Minibinder design against a phage structural protein

The target is a structural protein, or possibly one domain of it, from an unclassified member of the Caudoviricetes: MSSLPEVKDALYSHLLTLWADKTPVVLDNEANNSEPAEWIRAVIIPLDGAQTTLGRRGNRKYTRAGTIIVSVFTKRGEGSAQADKWAEEIRGMFEGNRVGPAWFLECEVRSIGEDGSYYQVNVDCTFNYEEMK

The starting design is an 87-residue minibinder: LMSRRELEELRAKINRVLRRKMRLYPKEDALNFLDNMIEFFRELIEDEEEEYREDPEISPEAYREFREMAERILRELERMRRELASR

Structure prediction before any mutation:
């Protein structure tokens, strides 16, 4: 059983460890004052979960859902190959894996397109975890 | 209680993930995924059995359909895991 902060810590640590500083990484509400050539952003959005077990004191647990959205930004005007490659690597970090208390199944890769100075691809990974009352 | 339709949708997602893992990643990634899904289904079956024992409003027919399909999926996962590990 876990709490949302514990889940967020596990997921961000997992991403940072595997990404290994390939680019700058911006998490959640952190400010980004630089304009790097390439970078990624990750945001965890909690979703409401359903109660899975009732009636036992101290043993109640709820299945909660959330999504981690990882956005890959590469230089505009240079095609999509690098962003697509990195998005697939990021999908592989989460899809079908257990990361700490979280269970991932299918992740989606979505091309957003060119905006401003960047080309953007998102990786949307929905997960579940169990939380005690 | 997961319906037949929901279990079939879940099974379809599992197969898509497994196919991608086997195509793109080392064998150990597919084995780990299968282990995760086996654990998930074992826990699912245990949790739903407890709910059925405690809630008289759950239809016996719905529970039987759930149990038969969930156990079939679990056995398929276990078989695939054994076959993949033996290669």
């Amino acid at each position: 059983m876990s709490s949302l902060p514990e889940v967020k810590d596990a997921l961000y640590s997992h991403l940072l460890t595997l990404w290994a500083d390939k680019t700058p990484v911006v998490l959640d509400n952190e400010a980004n004052n630089s304009e790097p050539a390439e970078w990624i952003r990750a945001v965890i959005i909690p979703l409401d979960g359903a109660q899975t077990t009732l009636g036992r004191r101290g043993n109640r647990k709820y299945t909660r859902a959330g999504t981690i959205i990882v956005s890959v930004f590469t230089k505009r005007g240079e095609g999509s190959a690098q962003a697509d490659k990195w998005a697939e690597e990021i999908r592989g970090m989460f899809e079908g894996n257990r990361v700490g208390p979280a269970w991932f199944l299918e992740c989606e890769v979505r091309s957003i397109g060119e905006d401003g100075s960047y080309y953007q691809v998102n990786v949307d990974c929905t997960f579940n975890y169990e939380e005690m009352k | 209680l997961m319906s037949r339709r929901e279990l079939e949708e879940l099974r379809a997602k599992i197969n898509r993930v497994l196919r991608r893992k086997m195509r793109l990643y080392p064998k150990e990634d597919a084995l780990n995924f299968l282990d995760n899904m086996i654990e998930f289904f074992r826990e699912l079956i245990e949790d739903e059995e407890e709910e059925y024992r405690e809630d008289p409003e759950i239809s016996p027919e719905a529970y039987r359909e759930f149990r038969e399909m969930a156990e079939r999926i679990l056995r398929e996962l276990e078989r695939m895991r054994r076959e993949l590990a033996s290669r």

The site centers on the target's Leu105 and Glu106 and the stretch from Glu88 to Arg98. The binder's first helix lays Lys13, Ile14 and Val17 against target Leu105, and its second adds Phe33 and Met37. Salt bridges and hydrogen bonds surround this hydrophobic contact.

All structures and changes in binding here are computed predictions, not measurements. Each mutant is compared with its parent, the best design up to that point. Mutations are always in the binder, and target residues are marked as such.

The mutant with Arg20His and Phe40Met is predicted to bind more weakly. Arg20 forms a salt bridge with target Glu95, which the shorter, mostly neutral histidine trades for a hydrogen bond to target Glu88. Met40 loses the phenylalanine's slight contact with target Trp103, and Lys21 loses its hydrogen bond to target Asn97.

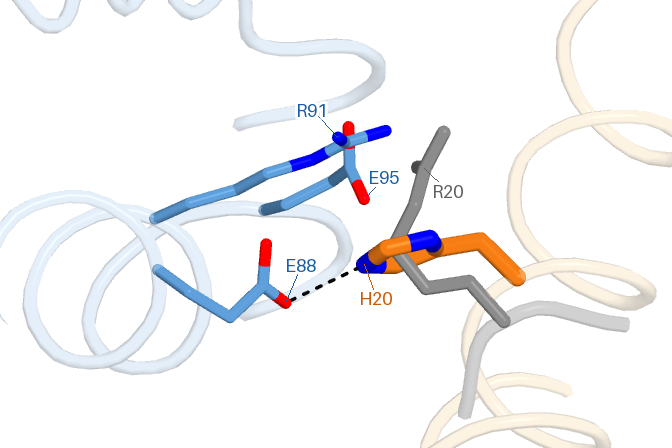
Arg20His near target Glu88, Arg91 and Glu95, with the old side chain gray, the new one orange and target residues blue. Dashes in these pictures mark polar contacts in a single prediction; the text goes by what most predictions agree on, which may be fewer bonds.

With Leu24Phe and Glu54Pro, predicted affinity is lower. Leu24 rests against target Glu88, but the larger ring finds no stable contact. Position 54 is away from the target, although proline may disturb the second helix. Hydrogen bonds from Tyr25 and Asn36 also disappear.

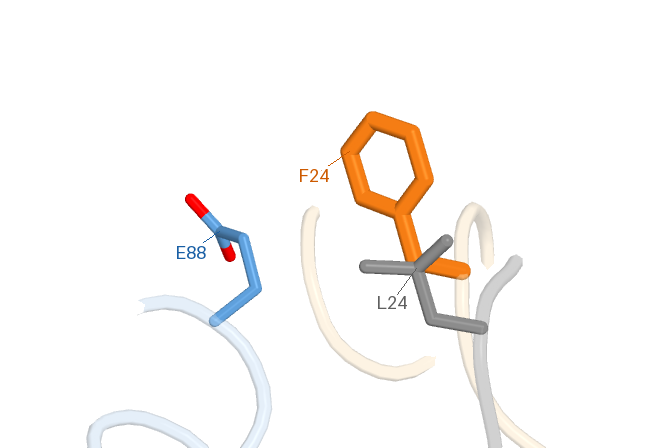
Leu24Phe beside target Glu88.

Lys21Ile with Glu39Ile scores far below the parent. Lys21 donates hydrogen bonds to target Asn97 and the backbone of target Glu95, while Glu39 pairs with target Arg98. Isoleucine can do neither job, which may explain why the mutant cannot be placed reliably on the target.

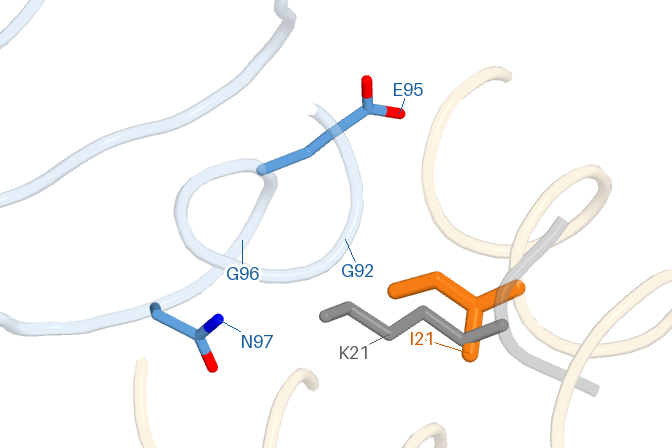
Lys21Ile near target Glu95, Gly96 and Asn97.

Lys13Gln and Glu51Gly leave predicted affinity about the same. Gln13 lies against target Leu105 as the lysine does, suggesting that this contact needs the side chain's carbons more than its charge. Position 51 has no stable contact as either residue.

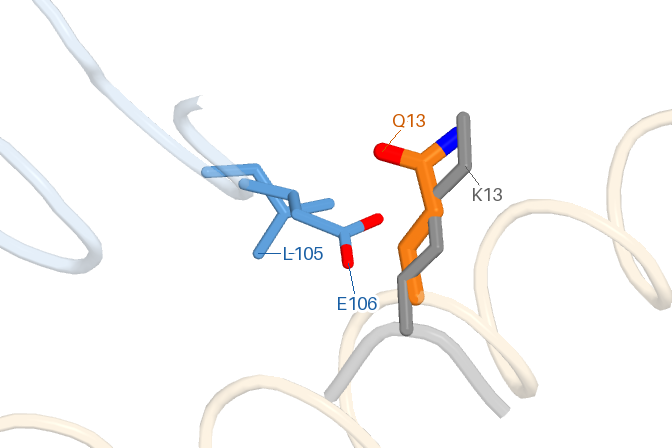
Lys13Gln beside target Leu105 and Glu106.

The Arg20Lys, Tyr25Ile mutant is predicted to bind much worse, and its placement is uncertain. Lysine keeps the charge that pairs with target Glu95 but has less reach and fewer hydrogen-bond donors. Isoleucine lacks the hydroxyl that Tyr25 offers target Glu88. Either change could be responsible.

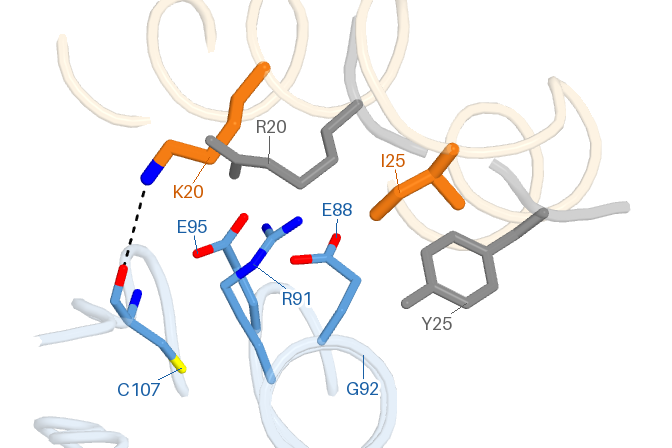
Arg20Lys and Tyr25Ile near target Glu88, Arg91, Gly92 and Glu95.

Combining Lys21His with Asp47Ala gives much lower predicted affinity. His21 still bonds to the backbone of target Glu95 but not to target Asn97, and Ala47 gives up the salt bridge to target Lys61. These polar losses probably outweigh removing a negative charge from beside target Glu130.

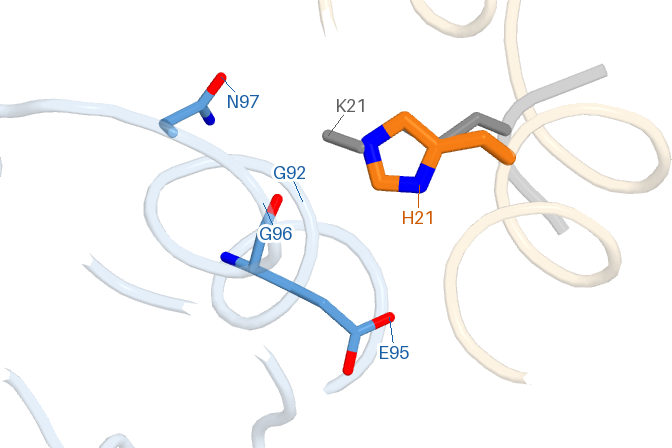
Lys21His near target Glu95, Gly96 and Asn97.

Val17Trp with Arg20Tyr is predicted to bind far more weakly, with no trustworthy model of the complex. Val17 sits among target Glu95, Leu105 and Glu106, where tryptophan is probably too bulky. Tyrosine at position 20 also removes the charge that pairs with target Glu95.

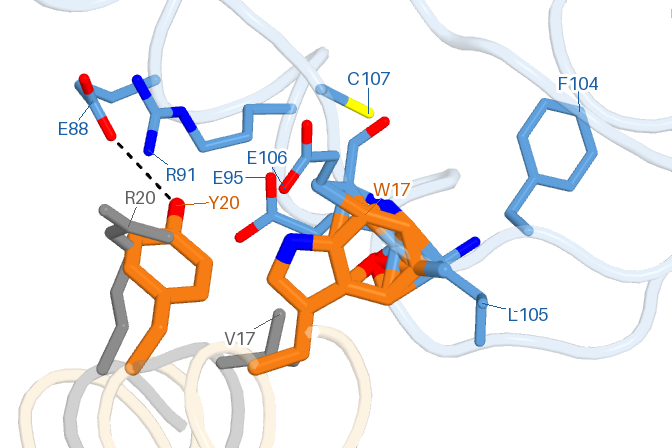
Val17Trp and Arg20Tyr near target Arg91, Glu95, Leu105 and Glu106.

The mutant carrying Asn36Leu and Arg87Gln is predicted to bind more tightly and becomes the parent. Leu36 exchanges a hydrogen bond to the backbone of target Gly96 for light contact with target Gly96, Asn97 and Arg98. Lys21 now meets target Gly96 and Leu10 meets target Thr53, while Tyr25 loses its hydrogen bonds to target Glu88. Since position 87 stays clear of the target, the hydrophobic residue at 36 is the likelier cause.

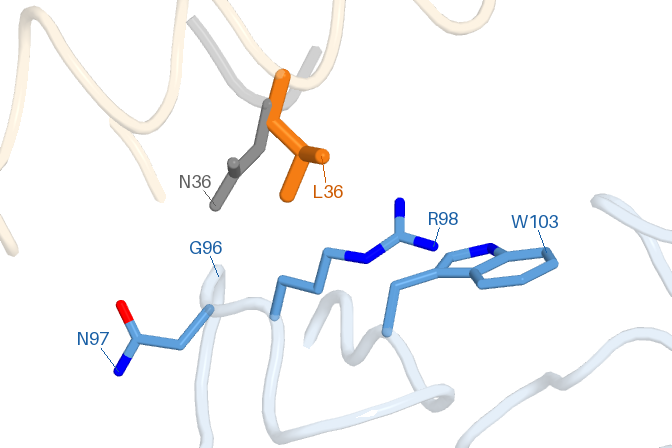
Asn36Leu near target Gly96, Asn97, Arg98 and Trp103.

Glu28Gln with Phe40Val scores above the parent, and both mutations are carried forward. Phe40 leans on target Leu54 in the parent, whereas Val40 sits against target Trp103, which Met37 now reaches too. The compact valine may let the second helix settle onto the indole ring. Position 28 makes no lasting contact, though it does shed a negative charge.

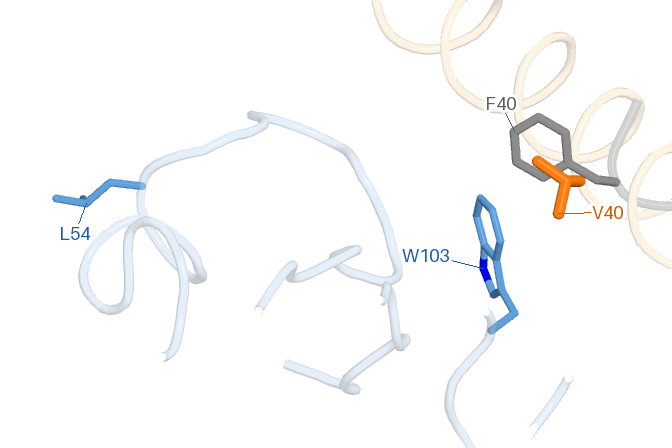
Phe40Val near target Leu54 and Trp103.

With Met37Gln and Val40Ala, the design is predicted to bind worse. Met37 spans target Trp103 and Leu105, but polar glutamine only grazes the leucine, and Ala40 falls short of the tryptophan. Leu36 also leaves that ring, and Glu39 loses its salt bridge to target Arg98. The pattern suggests that hydrophobic cover over Trp103 matters.

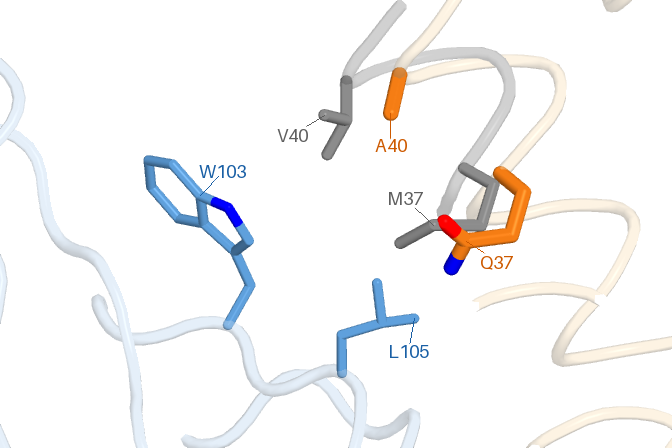
Met37Gln and Val40Ala near target Trp103 and Leu105.

Predicted affinity is much lower for Val17Ala with Leu36Met. Ala17 keeps the valine's contact with target Leu105 but loses target Glu95 and Glu106. Met36 retains the leucine's partners, target Asn97 and Trp103, and adds target Arg98. The binder shifts, however, and the Glu39 salt bridge breaks. A gap at position 17 is a plausible cause, though methionine may contribute.

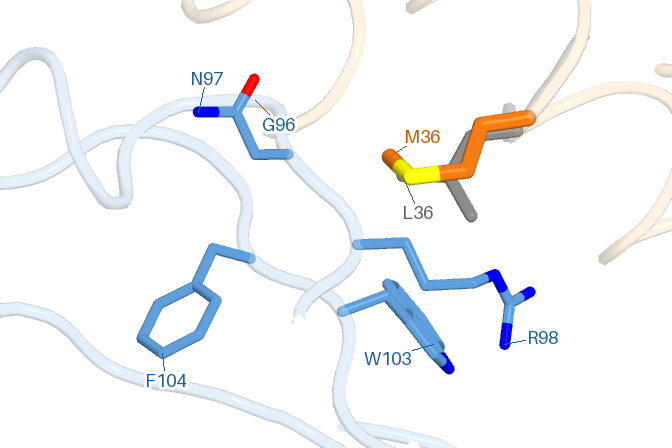
Leu36Met near target Gly96, Asn97, Arg98 and Trp103.

Leu10Met and Lys13Arg together score level with the parent. Met10 turns a glancing contact with target Leu105 into a firmer one, and Arg13 lies on that leucine just as lysine does. The added contact brings no net predicted gain, so the parent stays.

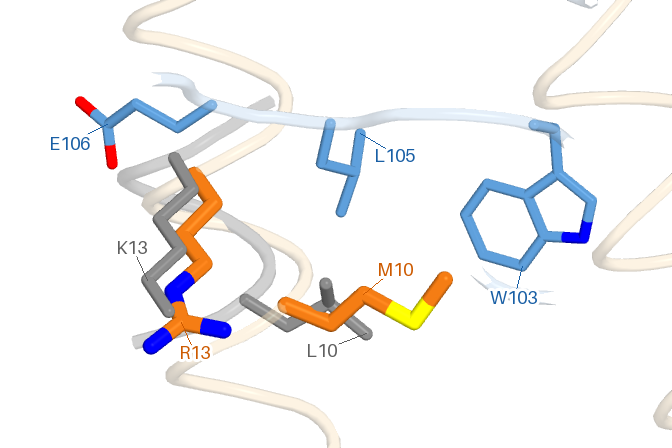
Leu10Met and Lys13Arg near target Trp103, Leu105 and Glu106.

The Arg16Gln, Tyr25Gln mutant is predicted to bind more weakly. Neutral Gln16 only brushes target Glu106, where arginine makes a salt bridge, and Ile14 slips off target Leu105. Position 25 has just a faint contact with target Gly92 before and after, so the lost charge pair is the likelier explanation.

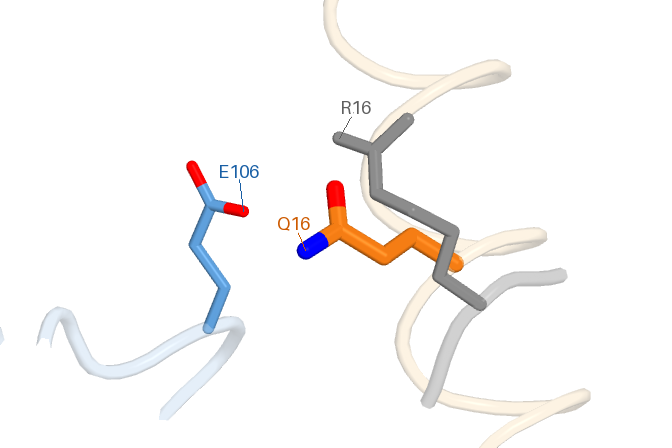
Arg16Gln beside target Glu106.

For Leu10Met with Glu57Ser, predicted affinity is higher, and this mutant becomes the parent. Here the flexible methionine reaches target Trp103 instead of Leu105, and Lys13 gains contact with target Glu106. Ser57 lies in a loop away from the interface. Because Leu10Met gives no gain alongside Lys13Arg, its benefit may depend on its neighbors, or Ser57 may help indirectly.

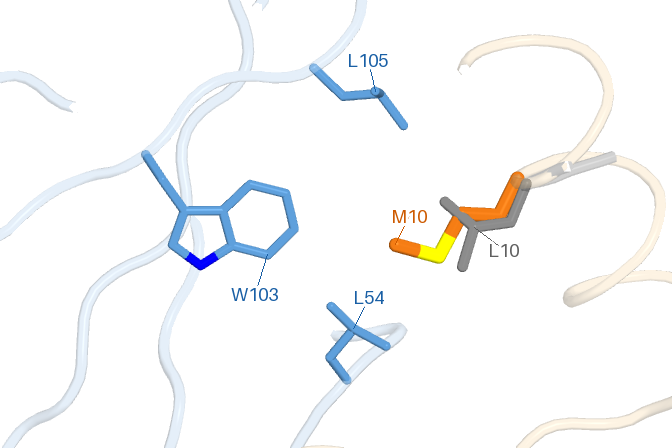
Leu10Met near target Leu54, Trp103 and Leu105.

Lys13Arg with Leu36Asn is predicted to bind much worse. Arg13 adds a salt bridge to target Glu106, but Asn36 loses the leucine's contact with target Trp103 and only skims target Gly96, Asn97 and Arg98. Ile14 also leaves target Leu105. Together with the earlier gain on introducing Leu36, this points to leucine as the better fit, although a cost from Arg13 is not excluded.

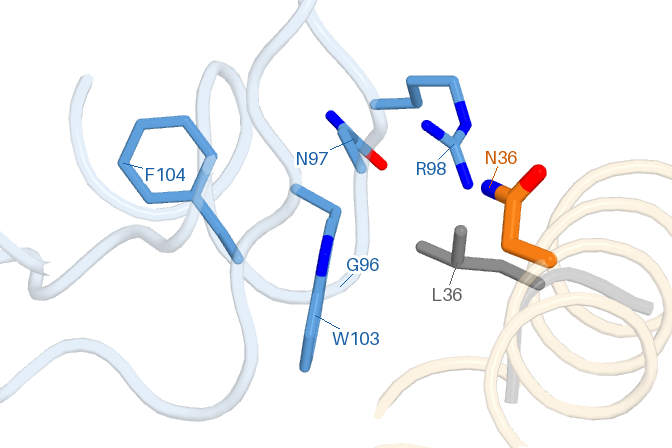
Leu36Asn near target Gly96, Asn97, Arg98 and Trp103.

Leu44Arg and Glu51Gln leave predicted binding essentially unchanged. Neither original residue has a stable target contact. Arg44 comes lightly against target Thr63, and Gln51 against target Thr53 and Arg60, contacts that are probably too peripheral to matter. Neither mutation is kept.

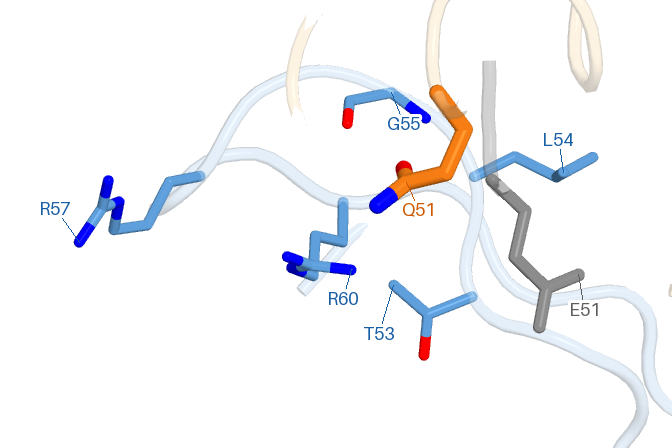
Glu51Gln near target Thr53, Arg57 and Arg60.

The best design overall carries Leu10Met, Glu28Gln, Asn36Leu, Phe40Val, Glu57Ser and Arg87Gln. It is predicted to bind far more tightly than the starting design, and its interface is modelled with confidence. Its sequence is: LMSRRELEEMRAKINRVLRRKMRLYPKQDALNFLDLMIEVFRELIEDEEEEYREDPSISPEAYREFREMAERILRELERMRRELASQ

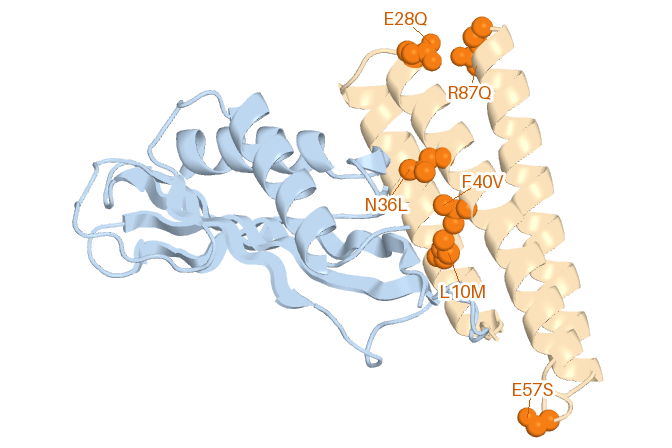
The final complex, with the target pale blue, the binder pale orange and side chains that differ from the start shown as orange spheres.

Because the mutations come in pairs, the preferences at single positions are inferences. The predictions favor a continuous hydrophobic surface over target Trp103 and Leu105. The binder's Met10, Leu36 and Val40 cover the tryptophan, Ile14, Val17, Phe33 and the stem of Lys13 cover the leucine, and Met37 joins the two groups. Size appears to matter at positions 17 and 40, where valine features in better-scoring designs than the larger or smaller residues tried.

Around that core, the predictions favor complementary polar side chains on the binder: Arg16 for target Glu106, Arg20 for target Glu95, and Lys21 for target Asn97 and the Glu95 backbone. On the second helix, Glu39 pairs with target Arg98, Asp47 with target Lys61 and Arg56, and Glu50 with target Arg56. The changes to avoid are polar residues at 36 and 37, a bulky ring or alanine at 17, loss of these polar partners, and possibly proline within a helix. Positions 44 and 51 appear tolerant, with little predicted gain from light contacts at the rim.